# Design review of a minibinder for MgrA

The target was the HTH-type transcriptional regulator MgrA.

Target sequence: MAYDQLKLDRQLCFRLYTASRLITQAYEPYLRPLGITYTQYLVLLVLWEKDELPINDIGKRLLLGINTISPLIKRMENQGLVARRCGDTDKRQQIVFLTQKGKGLKREAARIPGCMGTDLAGCGLDAETLTGLVPLLDELIAKMTVCDRAVDGQ

Starting binder sequence: SKSIEELRKEARAAGGVIFAMFLQSLVEKNSPEEVYEVLKKDEEDIEDAFNWVEGLEEKVKREKNPSERDIKLLKTIKEIAKELRKLQ

Computed backbone of the complex, before any changes:
Amino acid sequence: MAYDQLKLDRQLCFRLYTASRLITQAYEPYLRPLGITYTQYLVLLVLWEKDELPINDIGKRLLLGINTISPLIKRMENQGLVARRCGDTDKRQQIVFLTQKGKGLKREAARIPGCMGTDLAGCGLDAETLTGLVPLLDELIAKMTVCDRAVDGQ
Amino acid sequence: SKSIEELRKEARAAGGVIFAMFLQSLVEKNSPEEVYEVLKKDEEDIEDAFNWVEGLEEKVKREKNPSERDIKLLKTIKEIAKELRKLQ
């Protein structure tokens, strides 16, 4: 008997991994002309909603730890997309804010959701199918996040 | 079956990419007049339509062999956007 549970077609986690990678790749034609990566785009989405945030708050919104978000912000700063300043009350706190270049990308990026939606529909996906995934993914993410905190809080 | 307004609300809550897929389905399945009536009620929807027109125009212009589907979509949503601009 073979180990059927180890066959690739029996791996839910492979499906999640591959779906994430394919969606990220689909953004590439639209992000490359802007000179940004997908993860940089996510940071910009956060700051375009609310600018001038502590690094850790950006990380919390994106569910990224400090060892991931800090180098990401540094690279974006070197590219002139964001800058940092000391916090008003805690001078060791790093507040991240958009530069003129980072603010200017918002108008260009506003075209991306429409183009992505057109591309995904062209692949035969529909809005109702993807809408149905949202609560399932949200529940998975929420429960795995709580699970990590329960282990750490022991 | 769900109404257009129910589908619009669900797609809007799900995010901008999914809302764009809803808009494409709306344009493909309904008259331009029906699409206009849906979109005119919400300024965010109007802005998304304008941004979609800009993005699709640039995509079609840039591609060597743009799809007939994209060309048809662009023609239709440009006409609707023209009418929506009269509300501003």

All structures and binding outcomes here were computed predictions, and none was measured experimentally.

## The faces of binder helices 2 and 4

Step 1 combined A20H with N51F and was predicted to be advantageous. Binder Ala20 had touched only target Gly114, whereas histidine also reached Pro113. Binder Phe51 kept the asparagine's contact with target Ala110 and added Arg107. Elsewhere, binder Gln24 gained a hydrogen bond to target Thr118 and contact with Ala121, and binder Trp52 bonded to the backbone of target Gly114. The new rings probably covered more surface, though neither could be credited alone. Both entered the current lead.

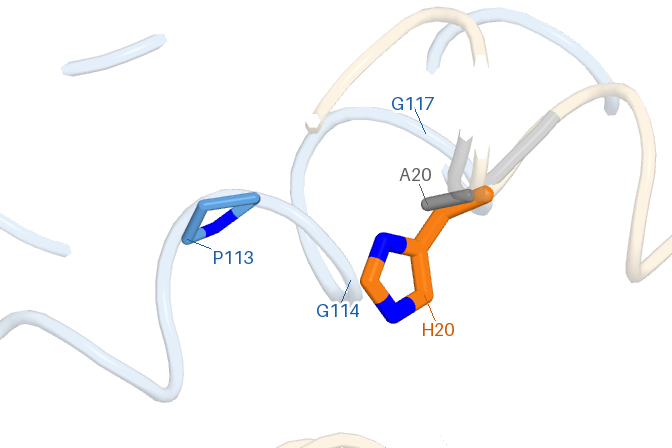
Binder mutation A20H, with the old side chain in gray, the new one in orange, and target Pro113, Gly114 and Gly117 in blue. Here and below, any dashes link polar atoms that lie close in one sampled model; only those that persist from model to model count as bonds in the text.

In step 2, I18L with F51I was predicted to be damaging, and both were dropped. Binder Ile18 had rested against target Ala127 and Leu130, while leucine exchanged Ala127 for Thr131, which binder Ala14 stopped touching. Binder Ile51 met target Arg111 in place of Arg107, and binder Glu63 came near the similarly charged target Asp119. Either altered packing or repulsion could have contributed.

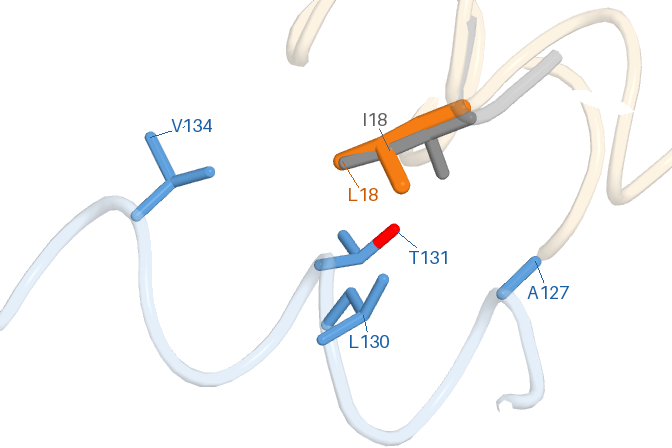
Binder mutation I18L beside target Ala127, Leu130, Thr131 and Val134.

Step 3 paired I18N with R62E, which was also predicted to be damaging. Binder Asn18 formed a hydrogen bond to target Thr131 but gave up the nonpolar contacts with Ala127 and Leu130. Binder Glu62 lost the arginine's contact with target Pro33. The new bond apparently did not repay the lost packing, and the current lead stood.

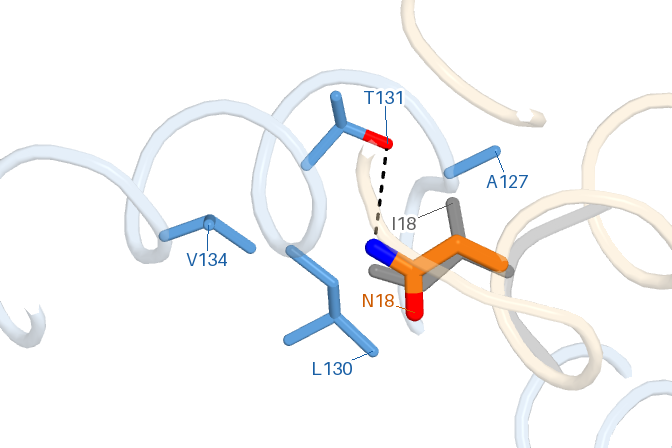
Binder mutation I18N with target Ala127, Leu130, Thr131 and Val134.

L7Q and H20Y, made together in step 4, were predicted to be advantageous and were carried forward. Binder Gln7 lost the leucine's contact with target Glu128, while binder Tyr20 lay over target Pro113 and Gly114, as histidine had. The contacts did not explain the gain. A larger ring may have suited that spot, since proline stacks well with aromatics and glycine leaves the backbone exposed.

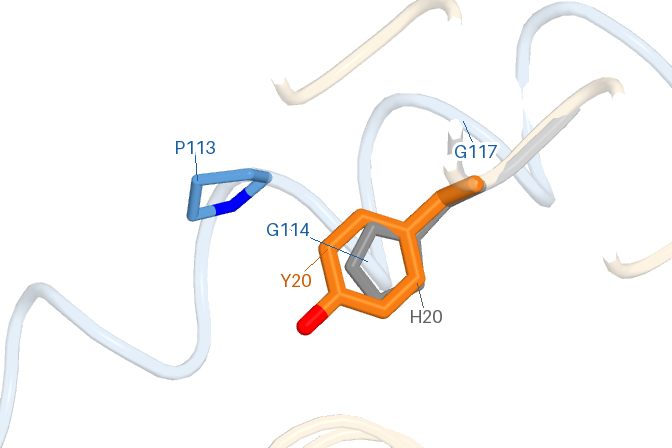
Binder mutation H20Y beside target Pro113, Gly114 and Gly117.

## The target surface from Pro113 to Leu130

Step 5, Q24R with E58D, was predicted to be tolerated, with no clear change, so the current lead stayed. Binder Gln24 had hydrogen-bonded to target Thr118, and arginine bonded to that residue's backbone while also touching Ala121. The shorter binder Asp58 lost the glutamate's salt bridge to target Arg111. Either both changes mattered little or they offset each other.

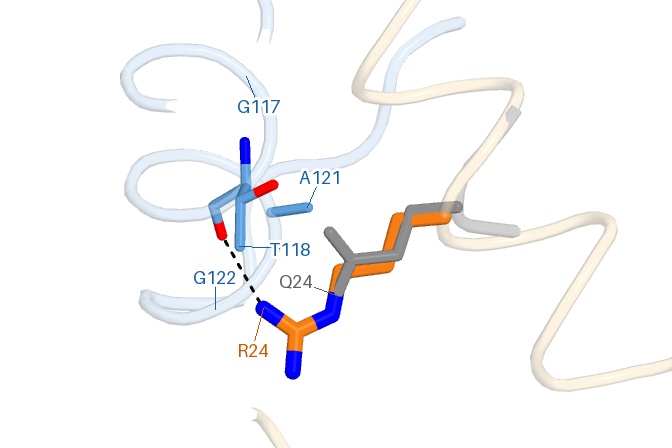
Binder mutation Q24R with target Gly117, Thr118, Ala121 and Gly122.

For I18S and M21F in step 6, the predicted effect was severely damaging, and neither was kept. Binder Ser18 lost target Ala127 and Leu130 and found no lasting partner. Binder Met21 had nestled among target Gly117, Leu120, Leu125, Asp126, Ala127 and Leu130, and phenylalanine retained these and added Ala121. The cost may have come from the missing isoleucine, from a rigid ring fitting less well than flexible methionine, or from both.

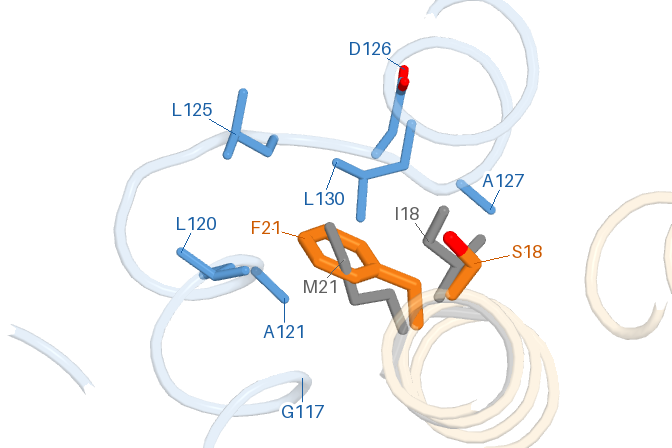
Binder mutations M21F and I18S with target residues including Leu120, Leu125, Ala127 and Leu130.

Step 7 made Y20F alone and was predicted to be tolerated, without benefit. Binder Phe20 covered target Pro113 and Gly114 just as tyrosine had, and binder Trp52 regained a hydrogen bond to the target Gly114 backbone that had lapsed in step 4. The hydroxyl therefore seemed dispensable, although the current lead kept Tyr20.

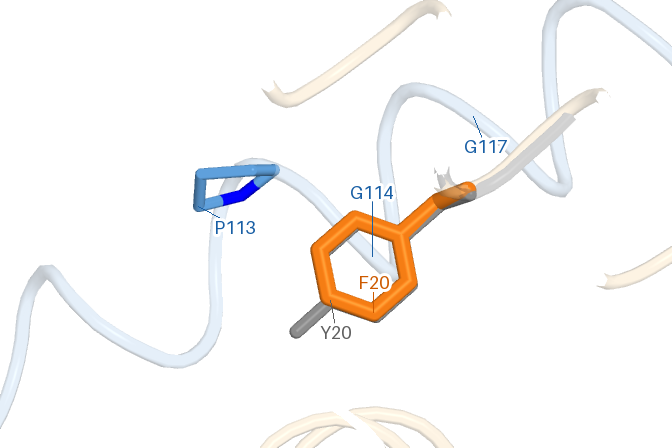
Binder mutation Y20F near target Pro113, Gly114 and Gly117.

V17L and R69M followed in step 8, were predicted to be damaging, and were discarded. Binder Leu17 preserved the valine's contacts with target Pro113 and Met116 and extended to Leu120. On binder helix 5, Met69 could not replace the arginine's hydrogen bond to the backbone of target Ala121. That loss, or crowding by the larger leucine, could have accounted for the result.

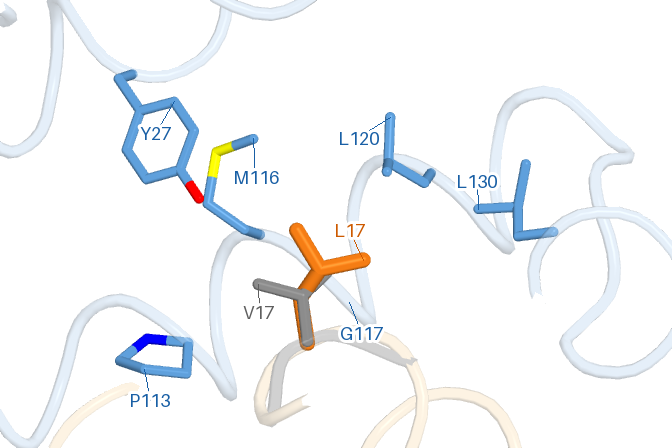
Binder mutation V17L with target residues including Pro113, Met116 and Leu120.

## Binder helix 4 and the target's charged patch

Step 9 introduced G55D and K59M, a pair predicted to be severely damaging and not retained. Binder Gly55 had only grazed target Arg111 and Cys115, while binder Lys59 had leaned on target Cys115 and formed a salt bridge with Asp119. The mutant could not be placed reliably on the target, so its contacts were unknown. Methionine cannot form that bridge, and aspartate may have lacked room where glycine had sat.

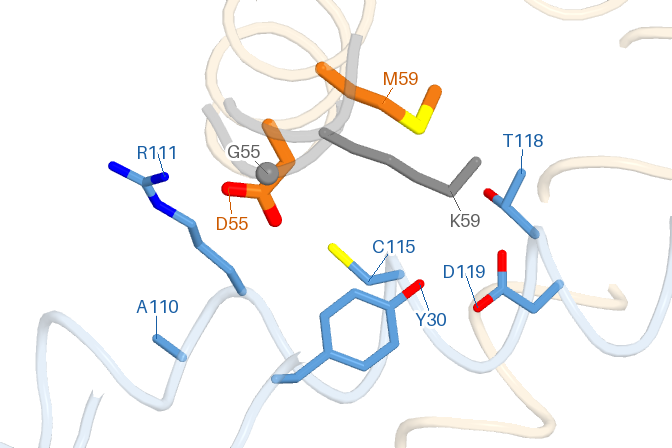
Binder mutations K59M and G55D with target residues including Arg111, Cys115 and Asp119.

In step 10, I18L with G55E was likewise predicted to be severely damaging, leaving the current lead unchanged. Again no dependable arrangement emerged, so the fate of binder Ile18's contacts with target Ala127 and Leu130 was unclear. I18L had still allowed a defined complex in step 2, which cast suspicion on binder position 55. An acidic side chain there may have obstructed close approach of the helices despite the nearby target Arg111, though no step isolated this.

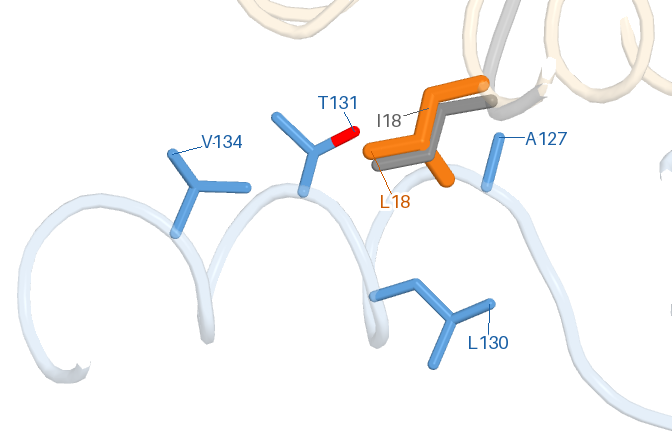
Binder mutation I18L near target Ala127, Leu130, Thr131 and Val134.

E54D, the sole mutation of step 11, was predicted to be damaging and was set aside. Binder Glu54 had formed salt bridges with target Arg107 and Arg111, whereas aspartate merely touched Arg111. Binder Phe51 also lost target Arg107, and binder Glu58 lost its bridge to target Arg111. Because the charge was unchanged, the shorter reach was the likely cause.

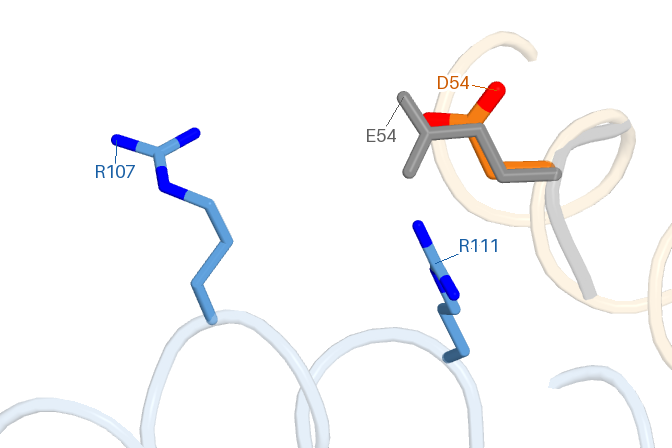
Binder mutation E54D with target Arg107 and Arg111.

Step 12 brought F51W, predicted to be tolerated and about level with the current lead. Binder Trp51 held the phenylalanine's contacts with target Arg107 and Ala110 and added Arg111. The site appeared to have room for a larger ring without rewarding it, and Phe51 remained.

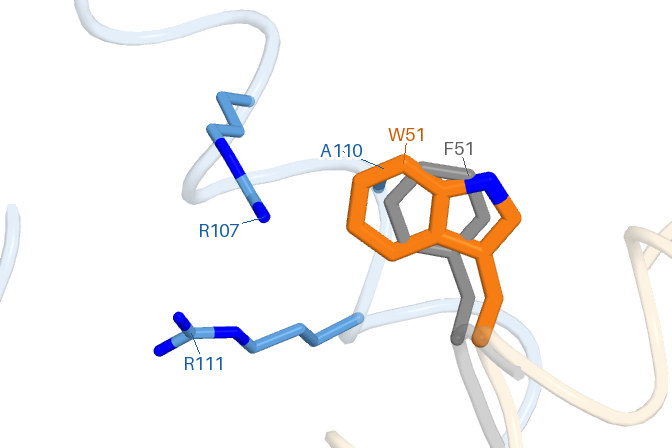
Binder mutation F51W beside target Arg107, Ala110 and Arg111.

## The middle of binder helix 2

Q24N in step 13 was predicted to be advantageous and joined the current lead. Binder Asn24 kept the glutamine's hydrogen bond to target Thr118 and added contact with Ala121, while binder Arg69 gained a hydrogen bond to the target Thr118 backbone. Binder Arg24 had also reached target Ala121 in step 5 without net benefit, so that contact alone seemed an incomplete explanation. The shorter amide perhaps let the surrounding polar groups settle more closely.

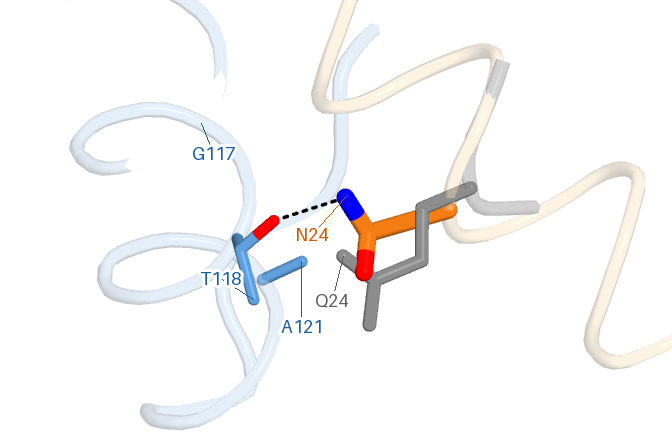
Binder mutation Q24N with target Gly117, Thr118 and Ala121.

Step 14, Y20W, was predicted to be severely damaging, so tyrosine was retained. Binder Trp20 touched the same target residues, Pro113 and Gly114, and the contacts thus offered no explanation. Since phenylalanine had been tolerated, the fused ring may have been too bulky for this position.

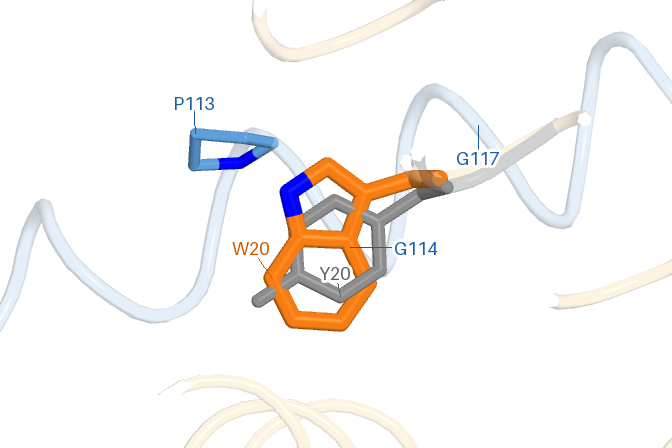
Binder mutation Y20W beside target Pro113, Gly114 and Gly117.

With M21D and E54W, step 15 was predicted to be severely damaging, and neither mutation was adopted. Binder Asp21 hydrogen-bonded to the backbone of target Ala127 but lost the methionine's contacts with Gly117, Leu120, Leu125 and Leu130. Binder Trp54 lay against target Arg107, Glu108 and Arg111 without the glutamate's salt bridges. Placing a charge beside leucines and removing one beside arginines were both plausible causes.

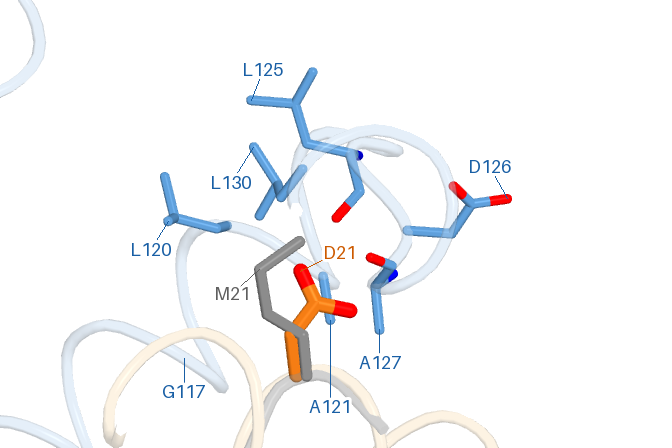
Binder mutation M21D with target residues including Leu120, Leu125, Ala127 and Leu130.

## The whole interface

The best design came from step 13 and was predicted to bind far better than the start. Its net mutations were L7Q, A20Y, Q24N and N51F.

Final binder sequence: SKSIEEQRKEARAAGGVIFYMFLNSLVEKNSPEEVYEVLKKDEEDIEDAFFWVEGLEEKVKREKNPSERDIKLLKTIKEIAKELRKLQ

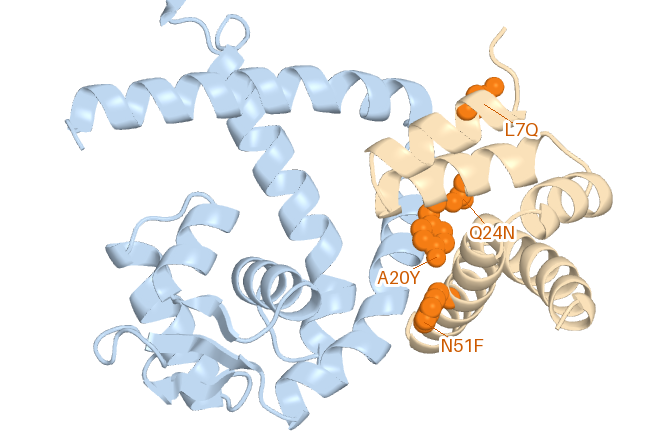
The final complex, with the target in pale blue, the binder in pale orange, and side chains differing from the start as orange spheres.

On binder helix 2, the predictions favored a nonpolar face: Val17 against target Pro113 and Met116, Ile18 against target Ala127 and Leu130, and Met21 among the target's leucines. These positions were only ever changed in paired mutations, so their individual importance remained an inference. Single mutations supported tyrosine or phenylalanine at binder position 20, over target Pro113 and Gly114, and the short amide of asparagine at binder position 24, beside target Thr118.

On binder helix 4, they favored an aromatic ring at position 51 and a glutamate at 54, long enough to bridge target Arg107 and Arg111. The best design also kept Gly55, Lys59 opposite target Asp119, and hydrogen bonds to target Thr118 from the never-varied Trp52 and from Arg69 on helix 5.

The predictions argued most directly against tryptophan at binder position 20 and aspartate at 54. Paired mutations also warned against polar residues at binder positions 18 and 21, acidic side chains at 55, and nonpolar replacements for Glu54, Lys59 or Arg69.